# Recognition of a bacterial 6-phospho-beta-glucosidase by a nanobody

The target was a bacterial 6-phospho-beta-glucosidase.

Target sequence: MSQKLKVVTIGGGSSYTPELLEGFIKRYHELPVSELWLVDVEGGKAKLDIIFDLCQRMIDNAGVPMKLYKTLDRREALKDADFVTTQLRVGQLPARELDERIH

Starting nanobody, numbered sequentially along the chain: QVQLQESGGGLVQAGGSLRLSCAGSGRISDIKNVAWFRQAPGKEREFVSSIKLKGGRRVYRDSVKGRFTIARDNAANAVYLQMNSLKPEDTAVYYCAANKGTLFFAYWGQGTQVTVSS

The two are predicted to dock like this:
Amino acid sequence: MSQKLKVVTIGGGSSYTPELLEGFIKRYHELPVSELWLVDVEGGKAKLDIIFDLCQRMIDNAGVPMKLYKTLDRREALKDADFVTTQLRVGQLPARELDERIH
Amino acid sequence: QVQLQESGGGLVQAGGSLRLSCAGSGRISDIKNVAWFRQAPGKEREFVSSIKLKGGRRVYRDSVKGRFTIARDNAANAVYLQMNSLKPEDTAVYYCAANKGTLFFAYWGQGTQVTVSS
């Protein structure tokens, strides 16, 4: 049976999003994210679509039961979210956050 | 600076119950989530349950849903995990952890042993 754990990534059209997702996949046994939402603004839609397609292929290849969503509507994404993260700045390292959480 | 201290672990027969407590001290006002993780010998650490301190939204690993209950005790600045219908596969060291709303659980207790005999 799947877990009901929803994570929202603000700025999900970032080139860092695949690395963040790789971390979620690698640590799925520890934190079984069931829904991952990639949120961006209208001006970022083209990159969001490209990143979404890449991330979907990564999930399919890994075989984890994680559903991936994309939206330009932040309110829709944030409804009932368990955790929120940001992928807007180069100085923030998503893989580092995952590693430190595991310790 | 946040300190977390688990208590309530022990030895119990299958089908029995235990209640774990996680007491928090220090600068706890920014803590958004408290979670329980567990690690069995020879296995990787795994998520058990979490509670969002504002609003009380609770999440459970499927294997413990219906048997375990996480709850907040505001008066004691504590979170507890009620574990019912315990099974040998629940045997592990249980860790309390906390975050500030990110996936990064920055604060961890030292763990409490739970052993379930068949």

All structures and binding outcomes described here were predicted from modeled complexes, not measured.

## Design 1: N33W/L103P/F104L

N33W/L103P/F104L, with one mutation in CDR1 and two in CDR3, was predicted to bind worse than the starting nanobody. Neither molecule could be placed reliably on the target, so no contacts explained the difference. The starting sequence remained the parent.

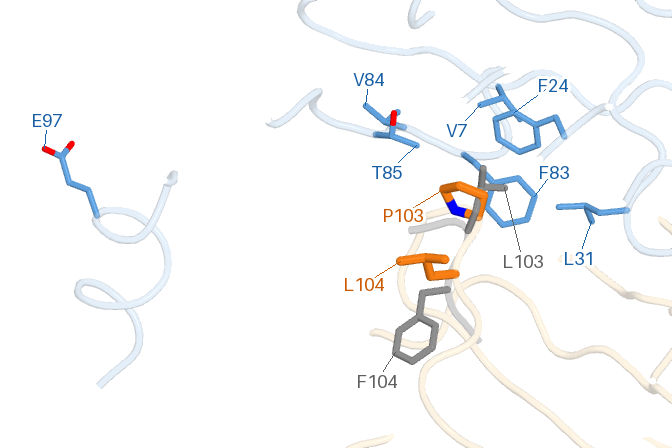
L103P/F104L near target Val7, Phe24, Leu31 and Phe83, with old side chains in gray, new ones in orange and target residues in blue. Throughout, dashed lines are the polar contacts of just the one model drawn; the text follows the consensus of the predictions, so the two can differ.

## Design 2: I28T/K100D

The calculation favored I28T/K100D, which became the parent. The complex now had a defined arrangement, although neither Thr28 in CDR1 nor Asp100 in CDR3 made a lasting target contact. The smaller, more polar side chain or the reversed charge may have acted indirectly, through loop shape or electrostatics.

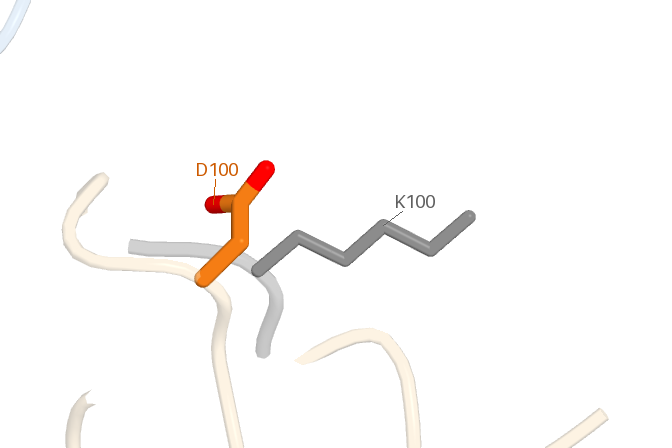
K100D, with no target residue close enough to be drawn.

## Design 3: T102V

T102V gave a poorer predicted binder. In the parent, CDR3 residue Thr102 only grazed target Phe83, Val84 and Arg101; with valine, the binding mode became uncertain. Valine replaces a hydroxyl with a methyl group, so it presumably gave up polarity without gaining useful reach.

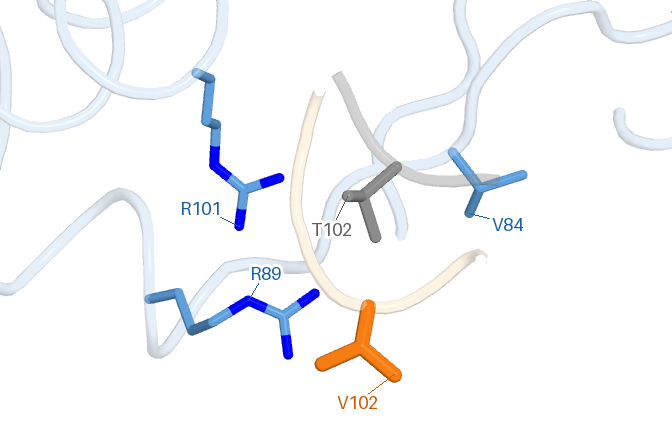
T102V laid onto the parent's pose, near target Val84, Arg89 and Arg101.

## Design 4: G101D/L103R/F104N

G101D/L103R/F104N was predicted to bind far worse. The parent's Gly101 shared a backbone hydrogen bond with target Val84, Leu103 rested against target Val7, Phe24 and Phe83, and Phe104 lay along target Glu100 and Arg101. Making all three CDR3 positions polar or charged left no dependable complex, and the mutations could not be judged separately.

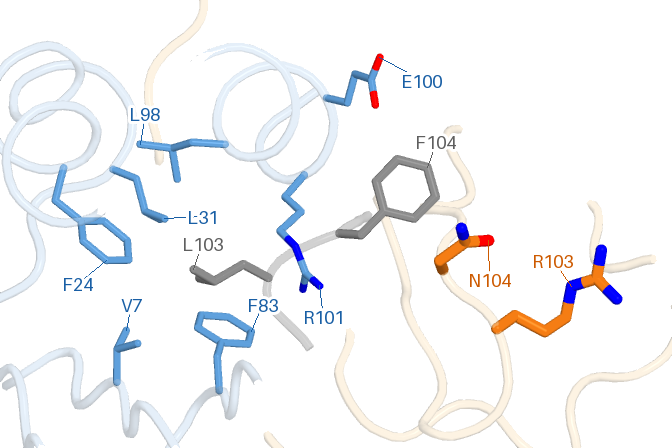
L103R/F104N laid onto the parent's pose, near target Val7, Phe24, Phe83, Glu100 and Arg101.

## Design 5: F105L

F105L was strongly disfavored by the calculation. Phe105 in CDR3 had pressed against target Phe83 while its backbone bonded to that of target Arg101. The leucine variant had no clear placement, suggesting that this binding arrangement depended on the broad aromatic ring.

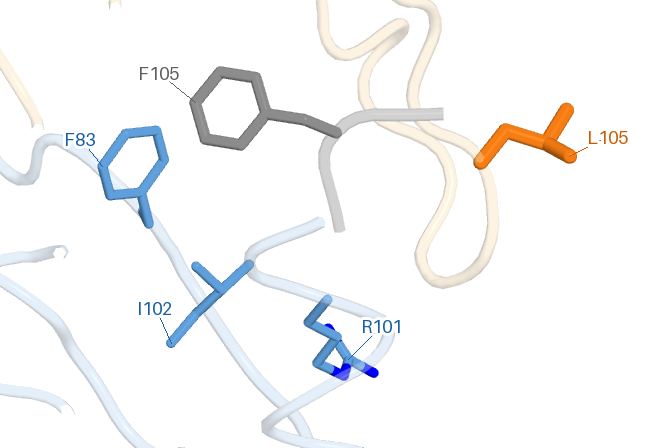
F105L laid onto the parent's pose, near target Phe83, Arg101 and Ile102.

## Design 6: R57Y/T102W/F105P

R57Y/T102W/F105P was predicted to be severely damaging. In CDR2, Arg57 had formed a salt bridge with target Asp82 and hydrogen bonds to the backbone of target Lys4 and Asp80. Tyrosine cannot supply that charge, and proline at 105 removed both a ring and a backbone NH. Either loss could explain the poorly defined complex, leaving the effect of Trp102 unknown.

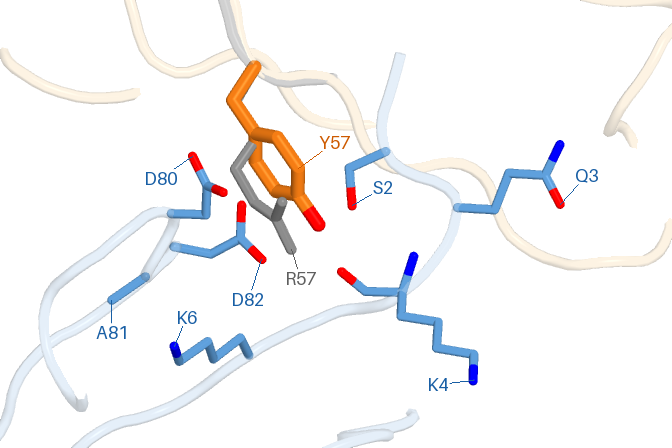
R57Y laid onto the parent's pose, near target Lys4, Asp80 and Asp82.

## Design 7: N99V/L103Q/F104Q

N99V/L103Q/F104Q was a much poorer predicted binder. The parent's Asn99 and Leu103 both met target Phe83, while Phe104 lay against target Glu100 and Arg101. The variant found no reliable position, perhaps because two flexible amides could not replace the nonpolar surfaces in CDR3, though Val99 may also have contributed.

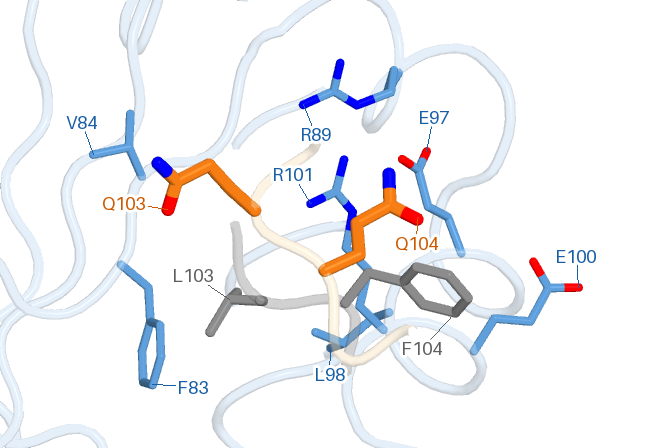
L103Q/F104Q laid onto the parent's pose, near target Phe83, Val84, Glu100 and Arg101.

## Design 8: L103I/F104Y/F105I

The calculation also strongly disfavored L103I/F104Y/F105I. These mutations kept CDR3 largely hydrophobic, yet its fit against target Val7, Phe24, Phe83 and Arg101 gave way to an uncertain complex. Shape apparently mattered as well as hydrophobicity, since isoleucine branches closer to the backbone than leucine or phenylalanine.

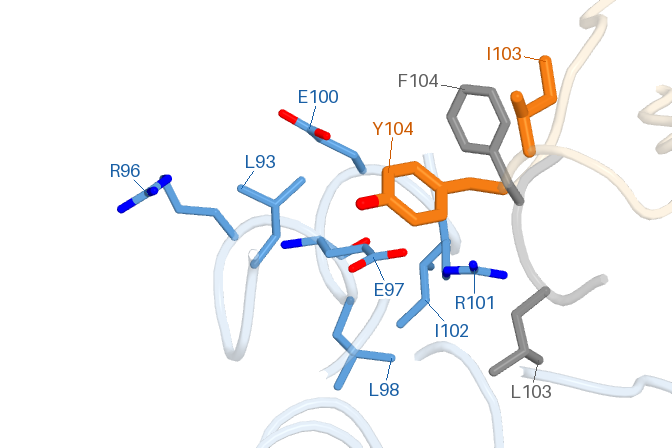
L103I/F104Y laid onto the parent's pose, near target Glu97, Glu100 and Arg101.

## Design 9: T102F

T102F was predicted to bind far better and became the parent. Where threonine had made only glancing contact, Phe102 settled against target Val84, Thr86 and Arg89. The ring probably supplied the reach and surface that valine had lacked.

Binder Leu103 also gained a backbone hydrogen bond with target Val84, and framework Glu44 met target His29. Binder Phe104 lost its contact with target Arg101.

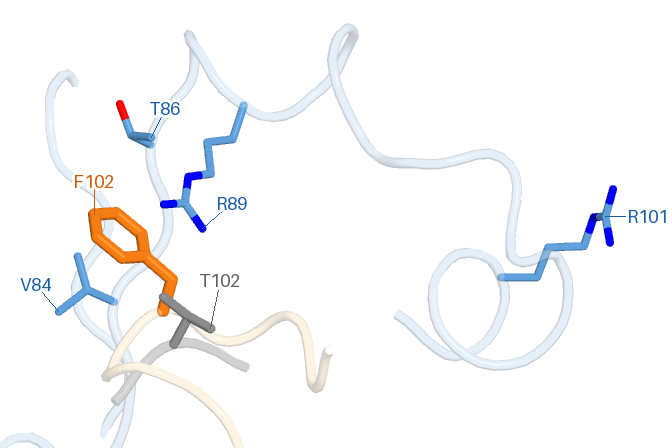
T102F near target Val84, Thr86, Arg89 and Arg101.

## Design 10: N33F/G101E

N33F/G101E was predicted to be highly damaging. Binder Asn33 had rested on target Phe83, and Gly101 had paired with the backbone of target Val84. With both enlarged, no convincing complex formed in the model. Crowding along this target strand was a plausible cause, but neither mutation was isolated.

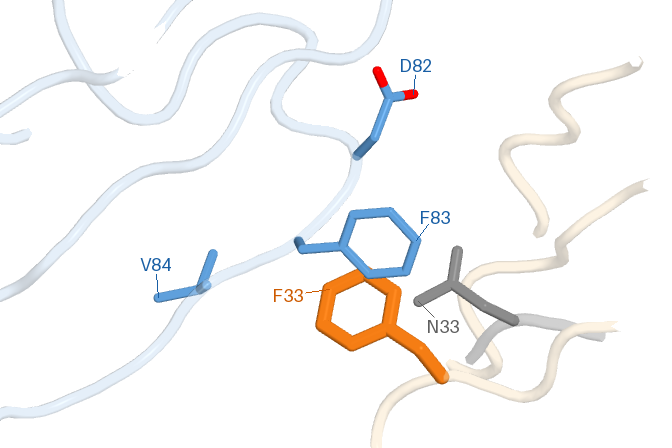
N33F near target Asp82, Phe83 and Val84.

## Design 11: G101N

G101N alone gave a much poorer predicted binder. The parent's backbone bond to target Val84 needed no side chain, yet asparagine left the nanobody's position unresolved. Together with the aspartate and glutamate variants, this suggested that the loop relied on glycine's small size or backbone freedom.

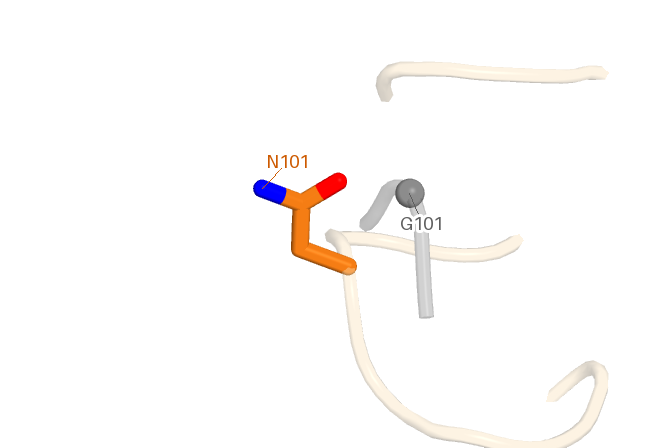
G101N laid onto the parent's pose, with no target residue close enough to be drawn.

## Design 12: R57K/R58H/F105W

R57K/R58H/F105W was predicted to bind much worse, and its placement was unreliable. Lysine kept the charge that Arg57 had offered target Asp82, but lacked the forked guanidinium group suited to several simultaneous hydrogen bonds. Binder Arg58 had only brushed target Gln3, while tryptophan enlarged the ring facing target Phe83. No single cause could be assigned.

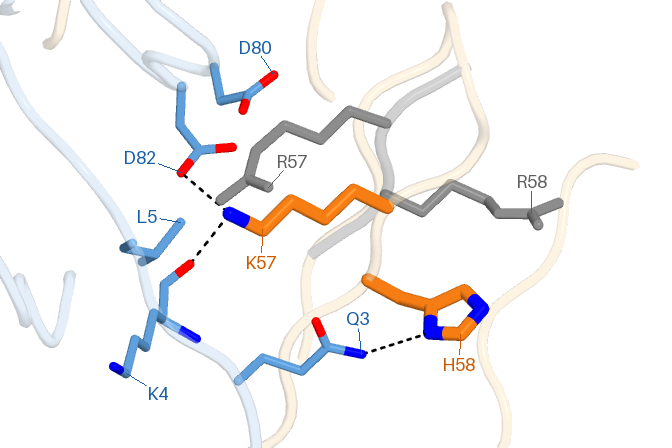
R57K/R58H near target Gln3, Lys4, Asp80 and Asp82.

## Design 13: N33T

The calculation weighed heavily against N33T. Asparagine had lain against target Phe83, whereas the threonine variant had no well-defined interface. Since threonine is also small and polar, this CDR1 site seemed to need the particular shape or amide group of asparagine.

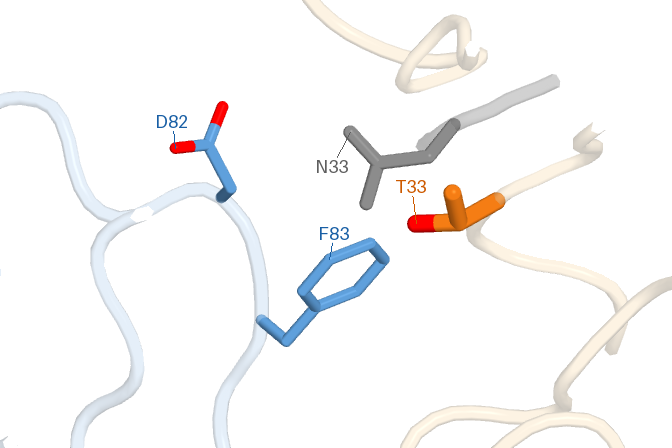
N33T near target Asp82 and Phe83.

## Design 14: N33S/L103S/F105T

N33S/L103S/F105T was a far poorer predicted binder. All three original side chains had touched target Phe83, and Leu103 had also reached target Phe24 and Thr85. Short hydroxyl side chains probably covered too little of this surface to hold the nanobody in a definite position.

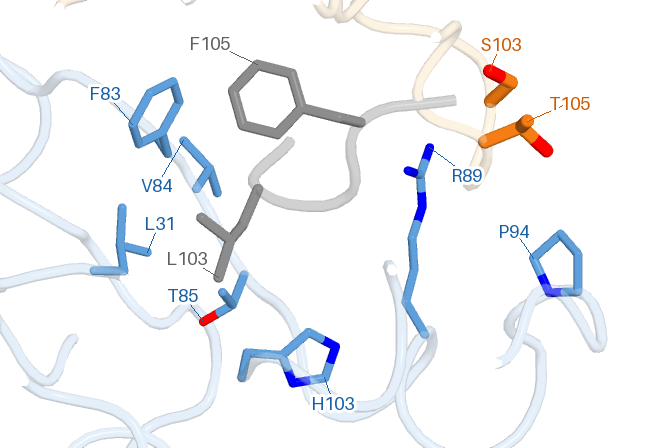
L103S/F105T laid onto the parent's pose, near target Leu31, Phe83, Val84 and Thr85.

## Design 15: K52V

K52V was strongly disfavored by the calculation. Lys52 in CDR2 had donated a hydrogen bond to the backbone of target Ala81, which a valine side chain cannot do. The variant had no dependable orientation, suggesting that this bond helped secure the parent's arrangement.

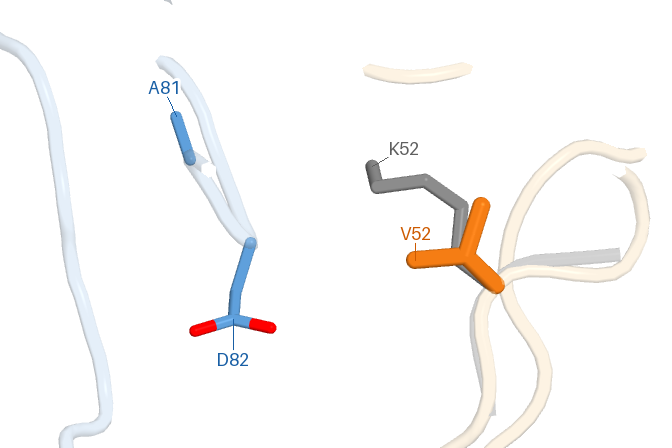
K52V laid onto the parent's pose, near target Ala81 and Asp82.

## Design 16: F105L

F105L, now made in the Phe102 parent, was again predicted to bind far worse. The contact between binder Phe105 and target Phe83 gave way to an unresolved complex. Evidently the added ring at 102 did not make up for losing this one.

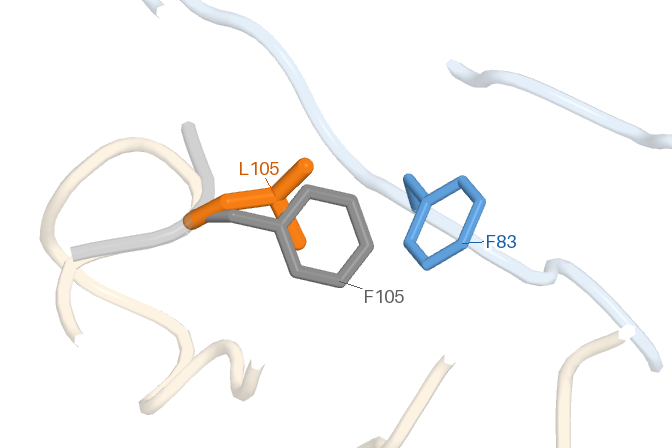
F105L laid onto the parent's pose, beside target Phe83.

## Design 17: K32F/L103D/F105L

K32F/L103D/F105L was predicted to be advantageous and became the parent. The nanobody shifted on the target. In CDR1, Lys32 had made no persistent contact, but Phe32 lay across target Ala81, Asp82, Phe83 and Val84. Asp103 only skimmed target Thr85, giving up leucine's hydrophobic contacts and the backbone bond to target Val84, while Leu105 kept contact with target Phe83.

Binder Asn33, Ala35 and Phe37 gained contacts with target Asp82, Phe83 and Glu30, respectively. Binder Glu46 lost a hydrogen bond to target His29, and Arg57 lost its hold on target Asp80. The new ring and altered pose may explain why Leu105 was now tolerated, but no mutation could be credited alone.

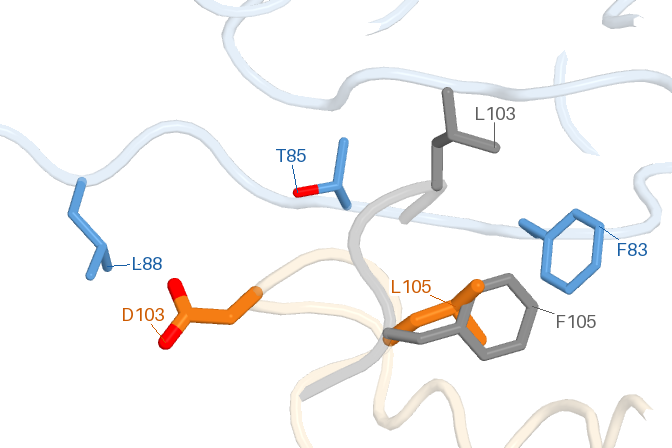
L103D/F105L near target Phe83, Thr85 and Leu88, with the old binder laid onto the new pose.

## Design 18: K52V

This time K52V was predicted to bind better, and it was kept. In the shifted parent, Lys52 only grazed target Leu78, Asp80 and Ala81, so its earlier hydrogen bond was no longer at stake. The compact Val52 fitted against target Asp82, which probably explained the reversal from design 15. Binder Arg57 regained contact with target Asp80 and Phe104 met target Thr85, although Phe102 lost a backbone hydrogen bond to that residue.

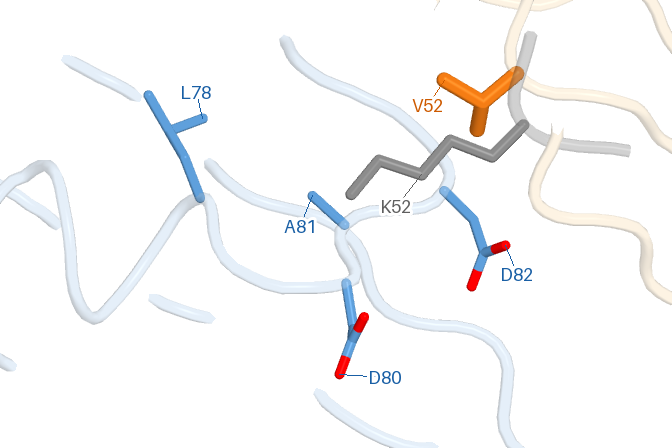
K52V near target Leu78, Asp80, Ala81 and Asp82.

## The resulting nanobody

Design 18 was the best overall, carrying I28T/K32F/K52V/K100D/T102F/L103D/F105L. It was predicted to bind far better than the starting nanobody, with a confidently modeled interface.

Final sequence: QVQLQESGGGLVQAGGSLRLSCAGSGRTSDIFNVAWFRQAPGKEREFVSSIVLKGGRRVYRDSVKGRFTIARDNAANAVYLQMNSLKPEDTAVYYCAANDGFDFLAYWGQGTQVTVSS

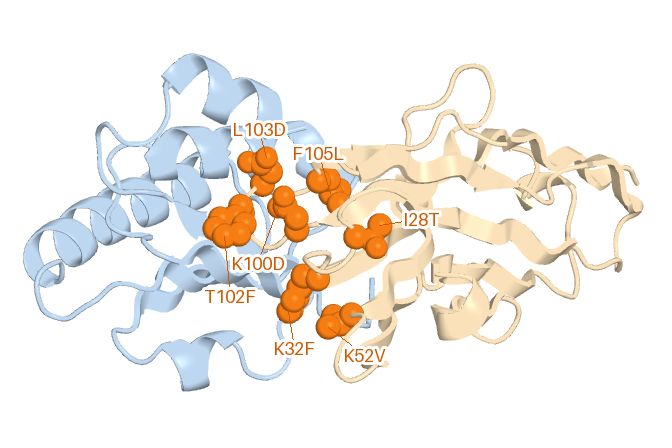
The whole final complex, with the target in pale blue, the binder in pale orange and side chains that differ from the start as orange spheres.

## What the target wanted from a binder

The predictions favored close, largely nonpolar coverage of target Phe83, supplied by binder Phe32, Asn33, Ala35, Asn99, Phe104 and Leu105. Phe104 also covered target Val7, Phe24 and Leu31, taking over much of the patch once held by Leu103. Along the same target strand, the calculation favored glycine at binder position 101 and an aromatic ring at 102, both forming backbone bonds with target Thr86.

Polar contacts bordered this core. Binder Arg57 paired with target Asp82, while Asn33 and Asn99 bonded to the backbone of target Asp82 and Val84. In the framework, Arg45 paired with target Glu30, Phe37 and Phe47 covered target Leu31, and Tyr60 and Asp62 held the target's N-terminus.

The predictions argued against adding a side chain at binder position 101, replacing Asn33, or putting valine at 102. Both designs that replaced Arg57 also fared poorly, though each carried other mutations. Positions 52, 103 and 105 depended on context: lysine, leucine and phenylalanine suited the earlier pose, whereas valine, aspartate and leucine were accommodated once the nanobody, now bearing Phe32, had shifted.